The target is a phage integrase SAM-like domain-containing protein from Flavobacteriaceae.

Target sequence: MQTSRTFSIHFWLNLAKKKDDLAPIYARVTVDGKRAEIGLKRETSVTYWDTKSKKTASRAPEGKALNNYLDQVYAKLLECYKQLSSDFELVTAKRIKARFLGQDERYKTLLDLVTFHNENMLGVLKPGTLKNYYTTENYLKRFLTKRKKTNDIYLKQLSYEFIIDFEQYLRKSPSLNNAIPLNNNGIM

Starting minibinder: DEAREELREARRELMRALRDGGSSRDEIRRALRRAMRALVRYIDAEGFPVMVSSLRRMFARVDGSDDVLNLITMIFTAIVARLLEE

Computed backbone of the complex, before any changes:
């Protein structure tokens, strides 16, 4: 009889995809014997990988940075587990993976989306067209700072009301497109 | 599957309208409305109902000013690009 849920996180190298001495790193989350695996989109030296500690043994700056990153991933996965546990839901490896990967709307902010668009459209849209999107981005940043008193909002905070407020703000303050960028701490 | 492929095609149509540079606001709005319908069907199939409600209400303002159209377009293209990643 198991009186508590089992939960573990292990990092491992996918040796089947090794190229030279580099192999991709995966995290394995196990809850009650069921597993989910997450590719970390990082590679590391097989030679320096310590399978007992599940970290790199490299003392180079890159090795130290990798182990710090792995510690951060471990902490985030544990946080996802704790959040699901506190909700009195069935905690599964798949649910932890989904939350870790940002399959929850709460992880996406408005400016993250806007920045993603404008960066990915570089070289796709004509410069004049892309300039219009940067102009709207600048108006949006000023609206958030001046009217909403914040730097950003989460995607779940977007609403019909938000869009109406933005449009209303633009009608009252058409001069926001000055040639010198403004920031939250005043004129620089 | 079918919803995902429909979304990809609608995204391509929107990108063509945006790339042409000379497309009218009305052409962009029409392409965006079609793409938004495809997105809603895809999101419903994937089980994100809270996001769907918010997006539908927000997208209803696509007929607003040019800056509102730009904002909705940026949000839409970013969301779709991330949803279609493998």
């Amino acid at each position: 009889m198991q009186t508590s849920r089992t939960f573990s996180i292990h990092f491992w190298l996918n040796l089947a995809k090794k190229k030279d001495d580099l192999a991709p790193i995966y995290a394995r989350v196990t809850v009650d014997g069921k597993r989910a695996e997450i590719g970390l989109k990082r590679e590391t030296s097989v030679t320096y990988w310590d399978t007992k500690s599940k970290k790199t043994a490299s003392r180079a700056p890159e090795g130290k940075a990798l182990n710090n990153y792995l510690d951060q991933v471990y902490a985030k996965l544990l946080e996802c587990y704790k959040q699901l546990s506190s909700d009195f839901e069935l905690v599964t490896a798949k649910r932890i993976k989904a939350r870790f990967l940002g399959q929850d709307e709460r992880y996406k902010t408005l400016l993250d989306l806007v920045t993603f668009h404008n960066e990915n459209m570089l070289g796709v849209l004509k410069p004049g067209t892309l300039k219009n999107y940067y102009t709207t981005e600048n108006y949006l940043k000023r609206f958030l700072t001046k009217r909403k008193k914040t730097n950003d909002i989460y995607l779940k905070q977007l609403s019909y009301e938000f869009i109406i407020d933005f449009e209303q703000y633009l009608r009252k303050s058409p001069s926001l497109n000055n040639a010198i960028p403004l920031n939250n701490n005043g004129i620089m | 599957d079918e919803a995902r492929e429909e979304l990809r095609e609608a995204r391509r149509e929107l990108m063509r309208a945006l790339r042409d540079g000379g497309s009218s606001r009305d052409e962009i709005r029409r392409a965006l409305r079609r793409a938004m319908r495809a997105l809603v069907r895809y999101i419903d199939a994937e089980g994100f109902p809270v996001m769907v409600s918010s997006l539908r209400r927000m997208f209803a303002r696509v007929d607003g000013s040019d800056d509102v159209l730009n904002l909705i377009t940026m949000i839409f293209t970013a969301i779709v690009a991330r949803l279609l990643e493998e």

Every structure and binding effect here is a computer prediction, not a measurement.

## Trial 1

Q: What does Asp67Asn/Met74Leu do to the starting binder?

A: It is predicted to impair binding. In the binder's fourth helix, Asn67 keeps the hydrogen bond to target Thr136, but Leu74 reaches only target His117 and Tyr133, losing Val114 and Thr136. The pose also shifts, so neither substitution can be blamed alone.

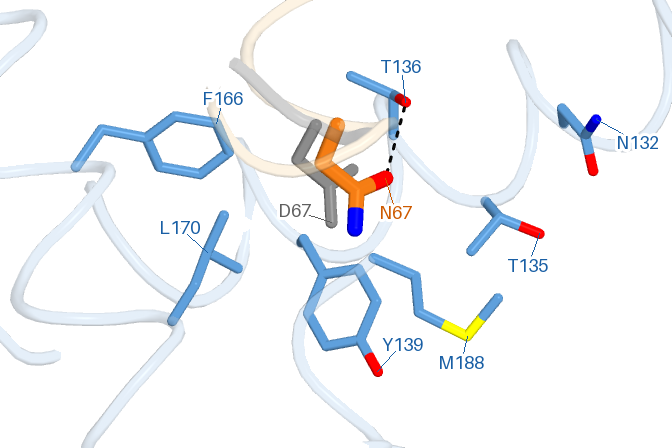
Asp67Asn near target Thr136, Tyr139 and Phe166, with the old side chain gray, the new orange and target residues blue. Here and below, any dashes link polar atoms that lie close in one sampled model; some don't hold up in repeat predictions, and the text doesn't count them.

## Trial 2

Q: How does Phe48Trp/Ala78Glu fare?

A: Predicted binding is reduced. Binder loop position 48 has no steady contact either way. In helix 4, Glu78 adds target His117 but brings a charge against hydrophobic Leu113 and Phe116, probably a poor match. The binder shifts, and its Ala81 leaves target Phe116.

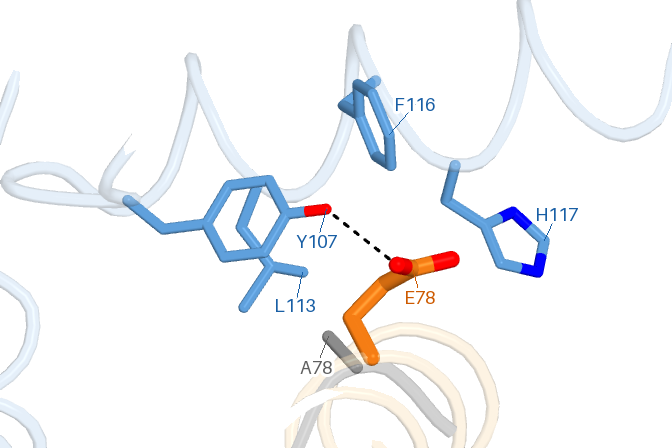
Ala78Glu beside target Leu113, Phe116 and His117.

## Trial 3

Q: What follows from Met51Tyr/Ser54Val/Arg82Leu?

A: The trio is predicted to boost binding and becomes the parent. All three old side chains only grazed the target. In a shifted pose, Tyr51 in helix 3 lies against target Glu105 and Leu155, with a backbone hydrogen bond to Glu105. Binder Val54 meets target Leu155 and Leu158, and binder Leu82 meets Phe116. Covering these largely hydrophobic surfaces plausibly helps, though the credit is shared.

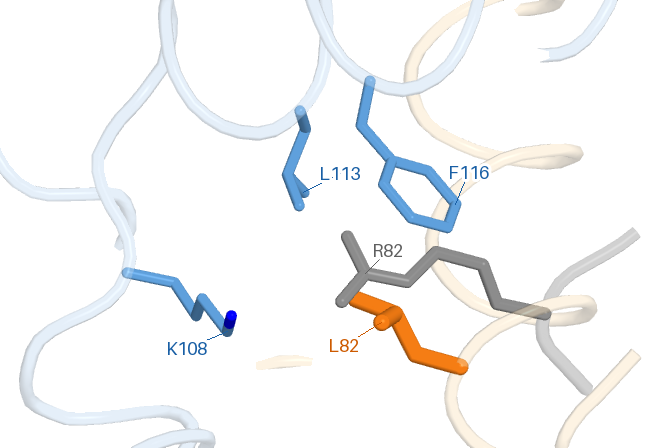
Arg82Leu with target Lys108, Leu113 and Phe116.

## Trial 4

Q: How does Tyr51His/Ala78Val/Leu82Ile compare with the parent?

A: It comes out behind in the prediction. Binder Val78 touches more residues than alanine, but the pose moves and Ile82 trades target Phe116 for Arg95 and Tyr107. Binder positions 50 and 51 both lose their backbone hydrogen bonds to target Glu105, which may outweigh the added packing.

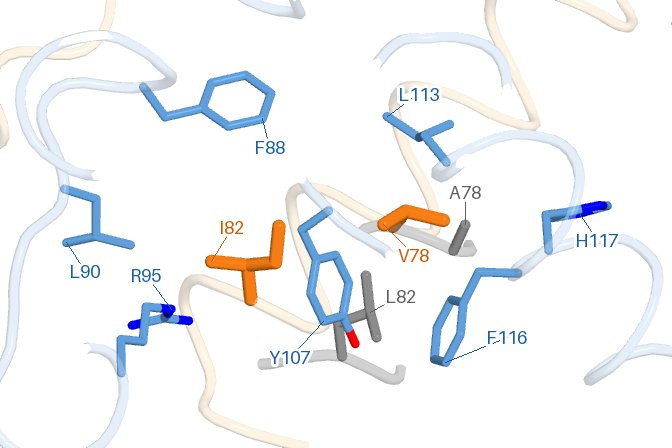
Ala78Val and Leu82Ile among target Arg95, Tyr107, Leu113 and Phe116.

## Trial 5

Q: What happens with Ala45Val/Leu71Arg/Ile79Arg?

A: The result is a large predicted loss, with no reliable placement of the binder. Its Ala45 only brushed the target, whereas Leu71 and Ile79 rested on target Phe166 and Leu113. Forcing charges into these hydrophobic sites is a likely cause, although there are no new contacts to inspect.

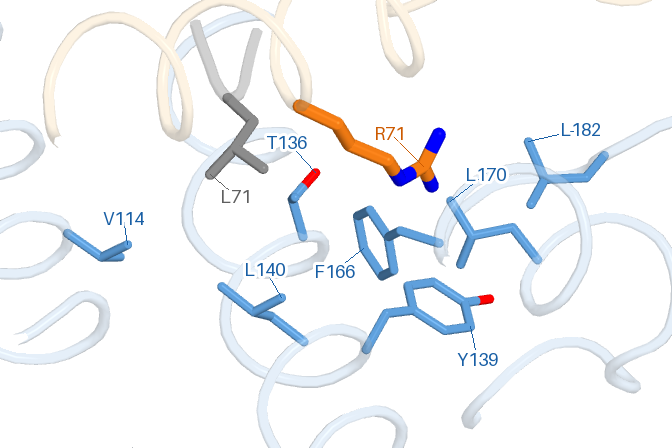
Leu71Arg with target Leu140, Phe166 and Leu170.

## Trial 6

Q: What is the effect of Tyr42Glu/Tyr51Phe/Ile79Leu?

A: It is predicted to diminish binding. Binder Leu79 still touches target Leu113, but Glu42 in helix 2 gives up tyrosine's hydrogen bond to target Lys94. Binder Phe51 holds neither Glu105 nor Leu155 of the target. The missing hydroxyl may matter, though the bond lost here involved the backbone.

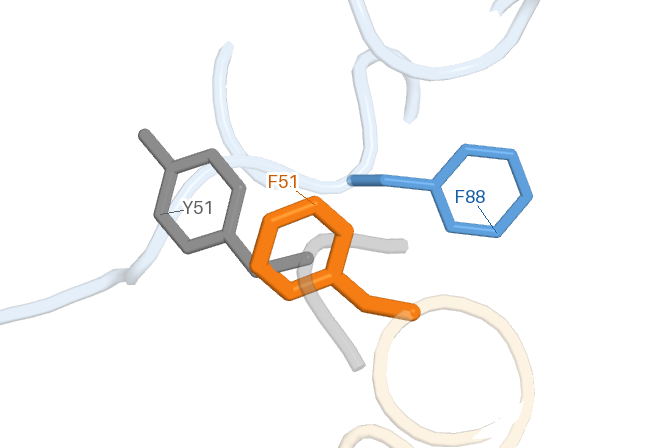
Tyr51Phe shown with target Phe88.

## Trial 7

Q: Where does Met15Ile/Val50Ile leave the design?

A: Predicted binding is essentially unchanged, and the parent stays. Ile15 in helix 1 still meets target Met121. Binder Ile50 preserves the backbone hydrogen bond to target Glu105 and adds contact with Arg106. Both sites seem to accept a similar hydrophobic residue.

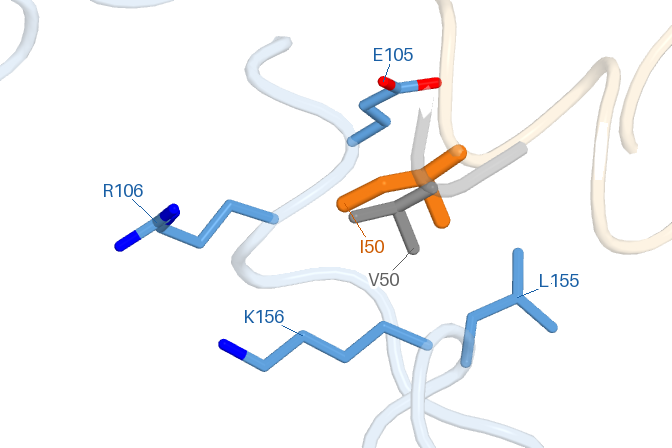
Val50Ile among target Glu105, Arg106, Leu155 and Lys156.

## Trial 8

Q: What does Arg61Lys/Val68Gly bring?

A: It brings a predicted loss. Binder Lys61 retains the salt bridge to target Glu167, while Gly68 gives up valine's packing against target Ile163 and Glu167. Glycine leaves a gap and tends to destabilize helices, making it the likelier culprit.

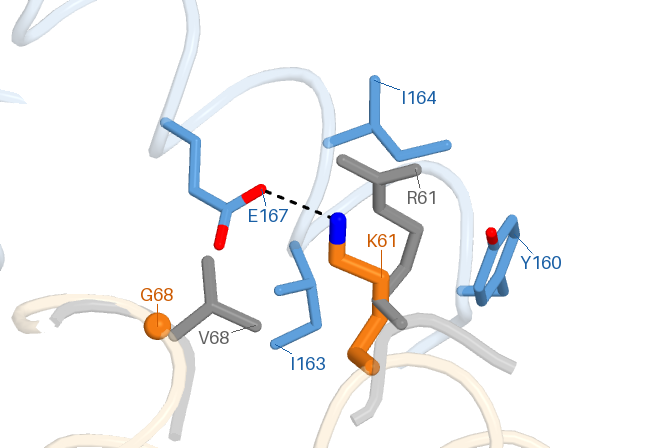
Arg61Lys and Val68Gly facing target Tyr160, Ile163, Ile164 and Glu167.

## Trial 9

Q: How does the design respond to Arg4Ala/Leu82Ile?

A: The prediction hardly moves. Ala4 removes a positive charge in helix 1 near target Lys94, without evident benefit. Binder Ile82 keeps leucine's contact with target Phe116, suggesting that this substitution alone does not explain trial 4. Neither is kept.

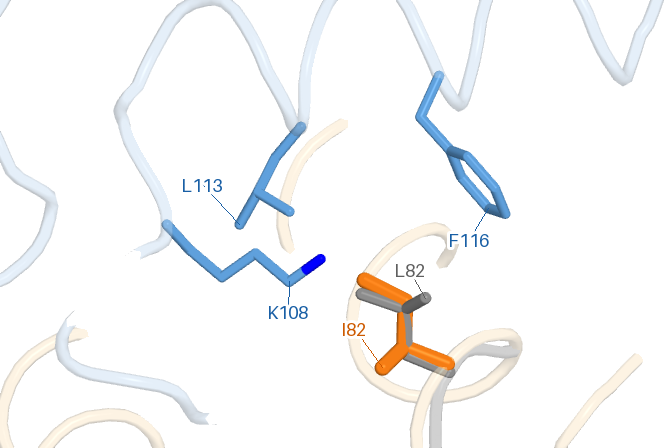
Leu82Ile near target Lys108, Leu113 and Phe116.

## Trial 10

Q: What comes of Arg4Asn/Ser65Gly/Leu71Val?

A: Predicted binding stays level, so the parent remains. Binder Asn4 makes no steady contact. Gly65, in a loop, retains the backbone hydrogen bond to target Glu167, so serine's side chain appears dispensable. Binder Val71 exchanges target Phe166 for Leu140, another hydrophobic partner.

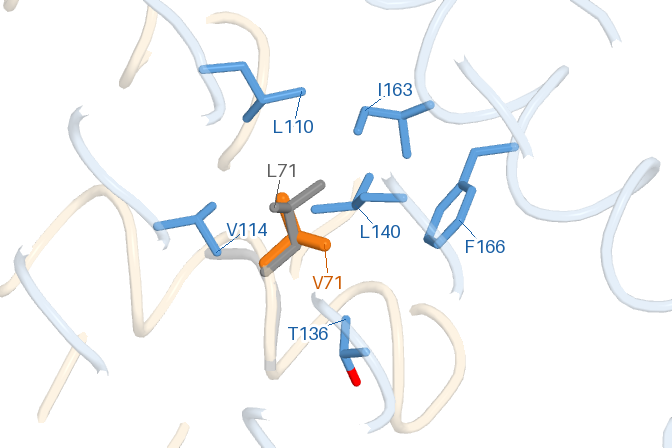
Leu71Val with target Leu140, Ile163 and Phe166.

## Trial 11

Q: How does Phe48Tyr/Arg61Phe perform?

A: Predicted binding is improved, and this becomes the parent. Binder Tyr48 keeps target Glu105 and exchanges Lys94 and Arg95 for Ala98. Binder Phe61 gives up the salt bridge to target Glu167 but adds Ile164 to its contacts with Tyr160 and Ile163. An aromatic ring plausibly suits this hydrophobic patch better than a charge, though Tyr48 may contribute too.

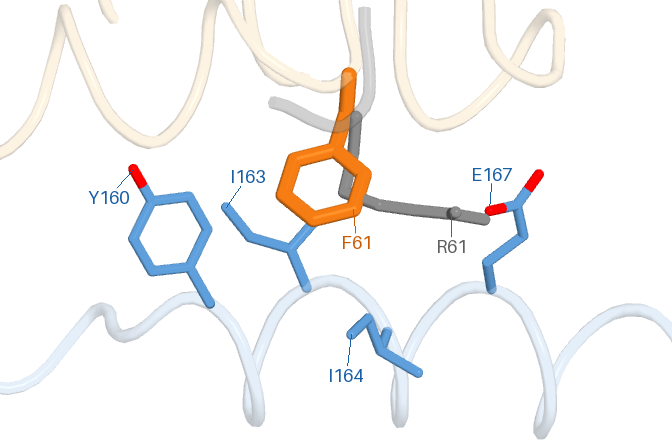
Arg61Phe beside target Tyr160, Ile163, Ile164 and Glu167.

## Trial 12

Q: What is the result of Arg57Lys/Asp67Leu?

A: There is no clear change in predicted binding, and neither is adopted. Lys57 in helix 3 preserves the hydrogen bond to target Leu158's backbone. Binder Leu67 replaces the hydrogen bond to target Thr136 with packing and also reaches Leu182, perhaps an even trade.

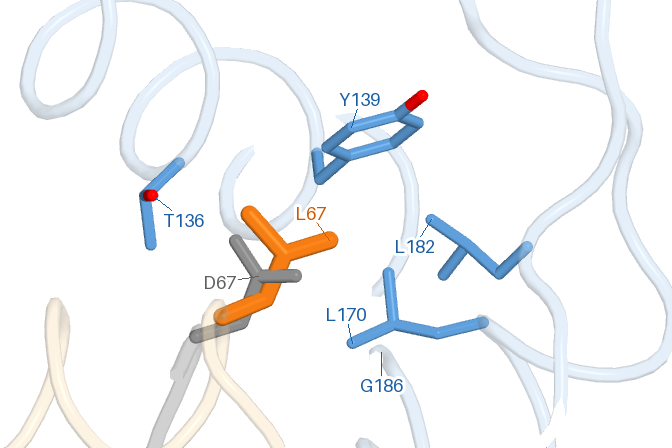
Asp67Leu among target Thr136, Tyr139, Leu170 and Leu182.

## Trial 13

Q: What does Arg57Ala/Leu71Phe/Met74Leu do?

A: It roughly ties with the parent in the prediction and is not kept. Binder Ala57 loses the hydrogen bond to target Leu158, while Phe71 extends beyond target Phe166 to Leu110, Thr136, Leu140 and Leu158; these effects may cancel. Binder Leu74 keeps all of methionine's partners here, so its lost contacts in trial 1 seem to depend on context.

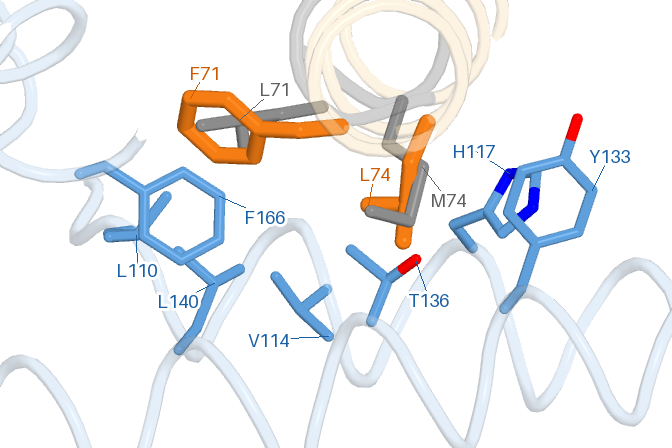
Met74Leu and Leu71Phe with target Val114, His117, Tyr133, Leu140 and Phe166.

## Trial 14

Q: How does Tyr51Gln/Leu71Met/Leu83Phe turn out?

A: It is predicted to impair binding. Binder Met71 adds target Leu140 and Ile163, and position 83 still has no steady partner. Binder Gln51, however, loses target Glu105, Lys108 and Leu155, and neighboring Val50 loses its hydrogen bond to Glu105. Removing the tyrosine again looks costly.

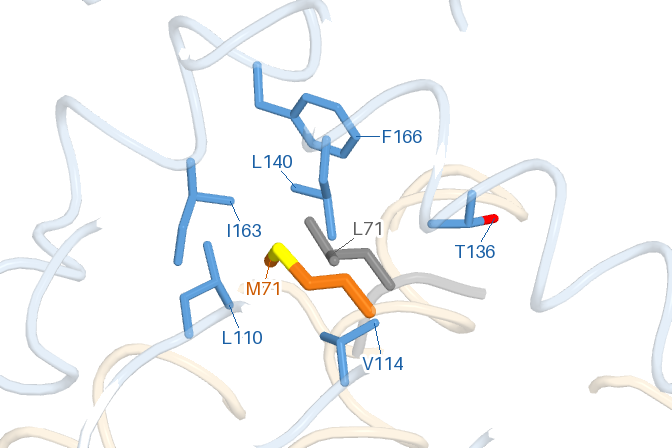
Leu71Met among target Leu140, Ile163 and Phe166.

## Trial 15

Q: What happens with Val50Glu/Leu82Trp?

A: The pair comes out behind in the prediction. Binder Glu50 sits near target Asp104, where like charges probably repel, and the backbone hydrogen bonds from positions 50 and 51 to target Glu105 disappear. Binder Trp82 touches target Lys108 instead of Phe116. Either substitution could be responsible.

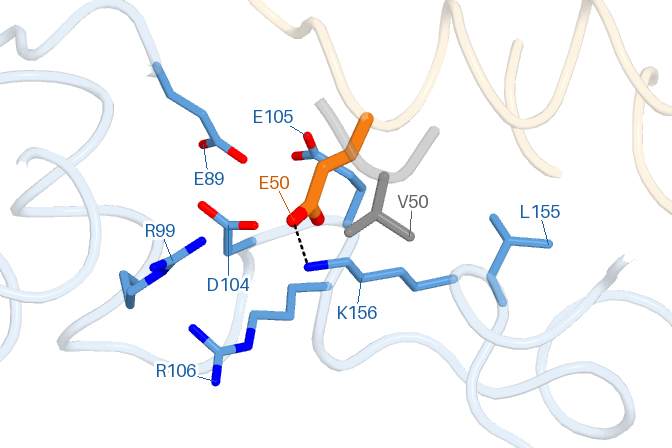
Val50Glu near target Glu89, Asp104 and Glu105.

## The final design

The best design carries Phe48Tyr/Met51Tyr/Ser54Val/Arg61Phe/Arg82Leu, from trials 3 and 11. Its interface is confidently modelled, and it is predicted to bind far better than the starting binder.

Final sequence: DEAREELREARRELMRALRDGGSSRDEIRRALRRAMRALVRYIDAEGYPVYVSVLRRMFAFVDGSDDVLNLITMIFTAIVALLLEE

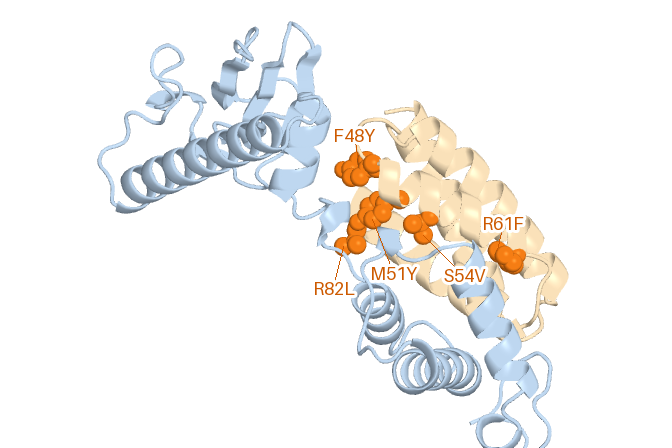
The whole final complex, with the target pale blue, the binder pale orange and side chains differing from the start as orange spheres.

## What this target wants

The predictions favor broad hydrophobic contact from binder helices 3 and 4, though every substitution was tested alongside others. In and just before helix 3, they favor Tyr48, valine or isoleucine at 50, and Tyr51 around target Glu105, with the backbone hydrogen bonds from 50 and 51 intact. Binder Val54 covers target Leu155, and Phe61 covers Tyr160, Ile163 and Ile164.

In helix 4, the predictions favor Val68 against target Glu167 and a hydrophobic residue of flexible size at 71, near Phe166 and Leu140. Binder Met74 lies among target Val114, His117 and Tyr133. Ala78, Ile79 and leucine or isoleucine at 82 cover target Leu113 and Phe116. Binder positions 4, 57 and 65 appear more forgiving.

The substitutions to avoid are those seen only in designs with reduced predicted binding, especially charges at 50, 71, 78 or 79, histidine, phenylalanine or glutamine at 51, glycine at 68, valine at 78 and tryptophan at 82.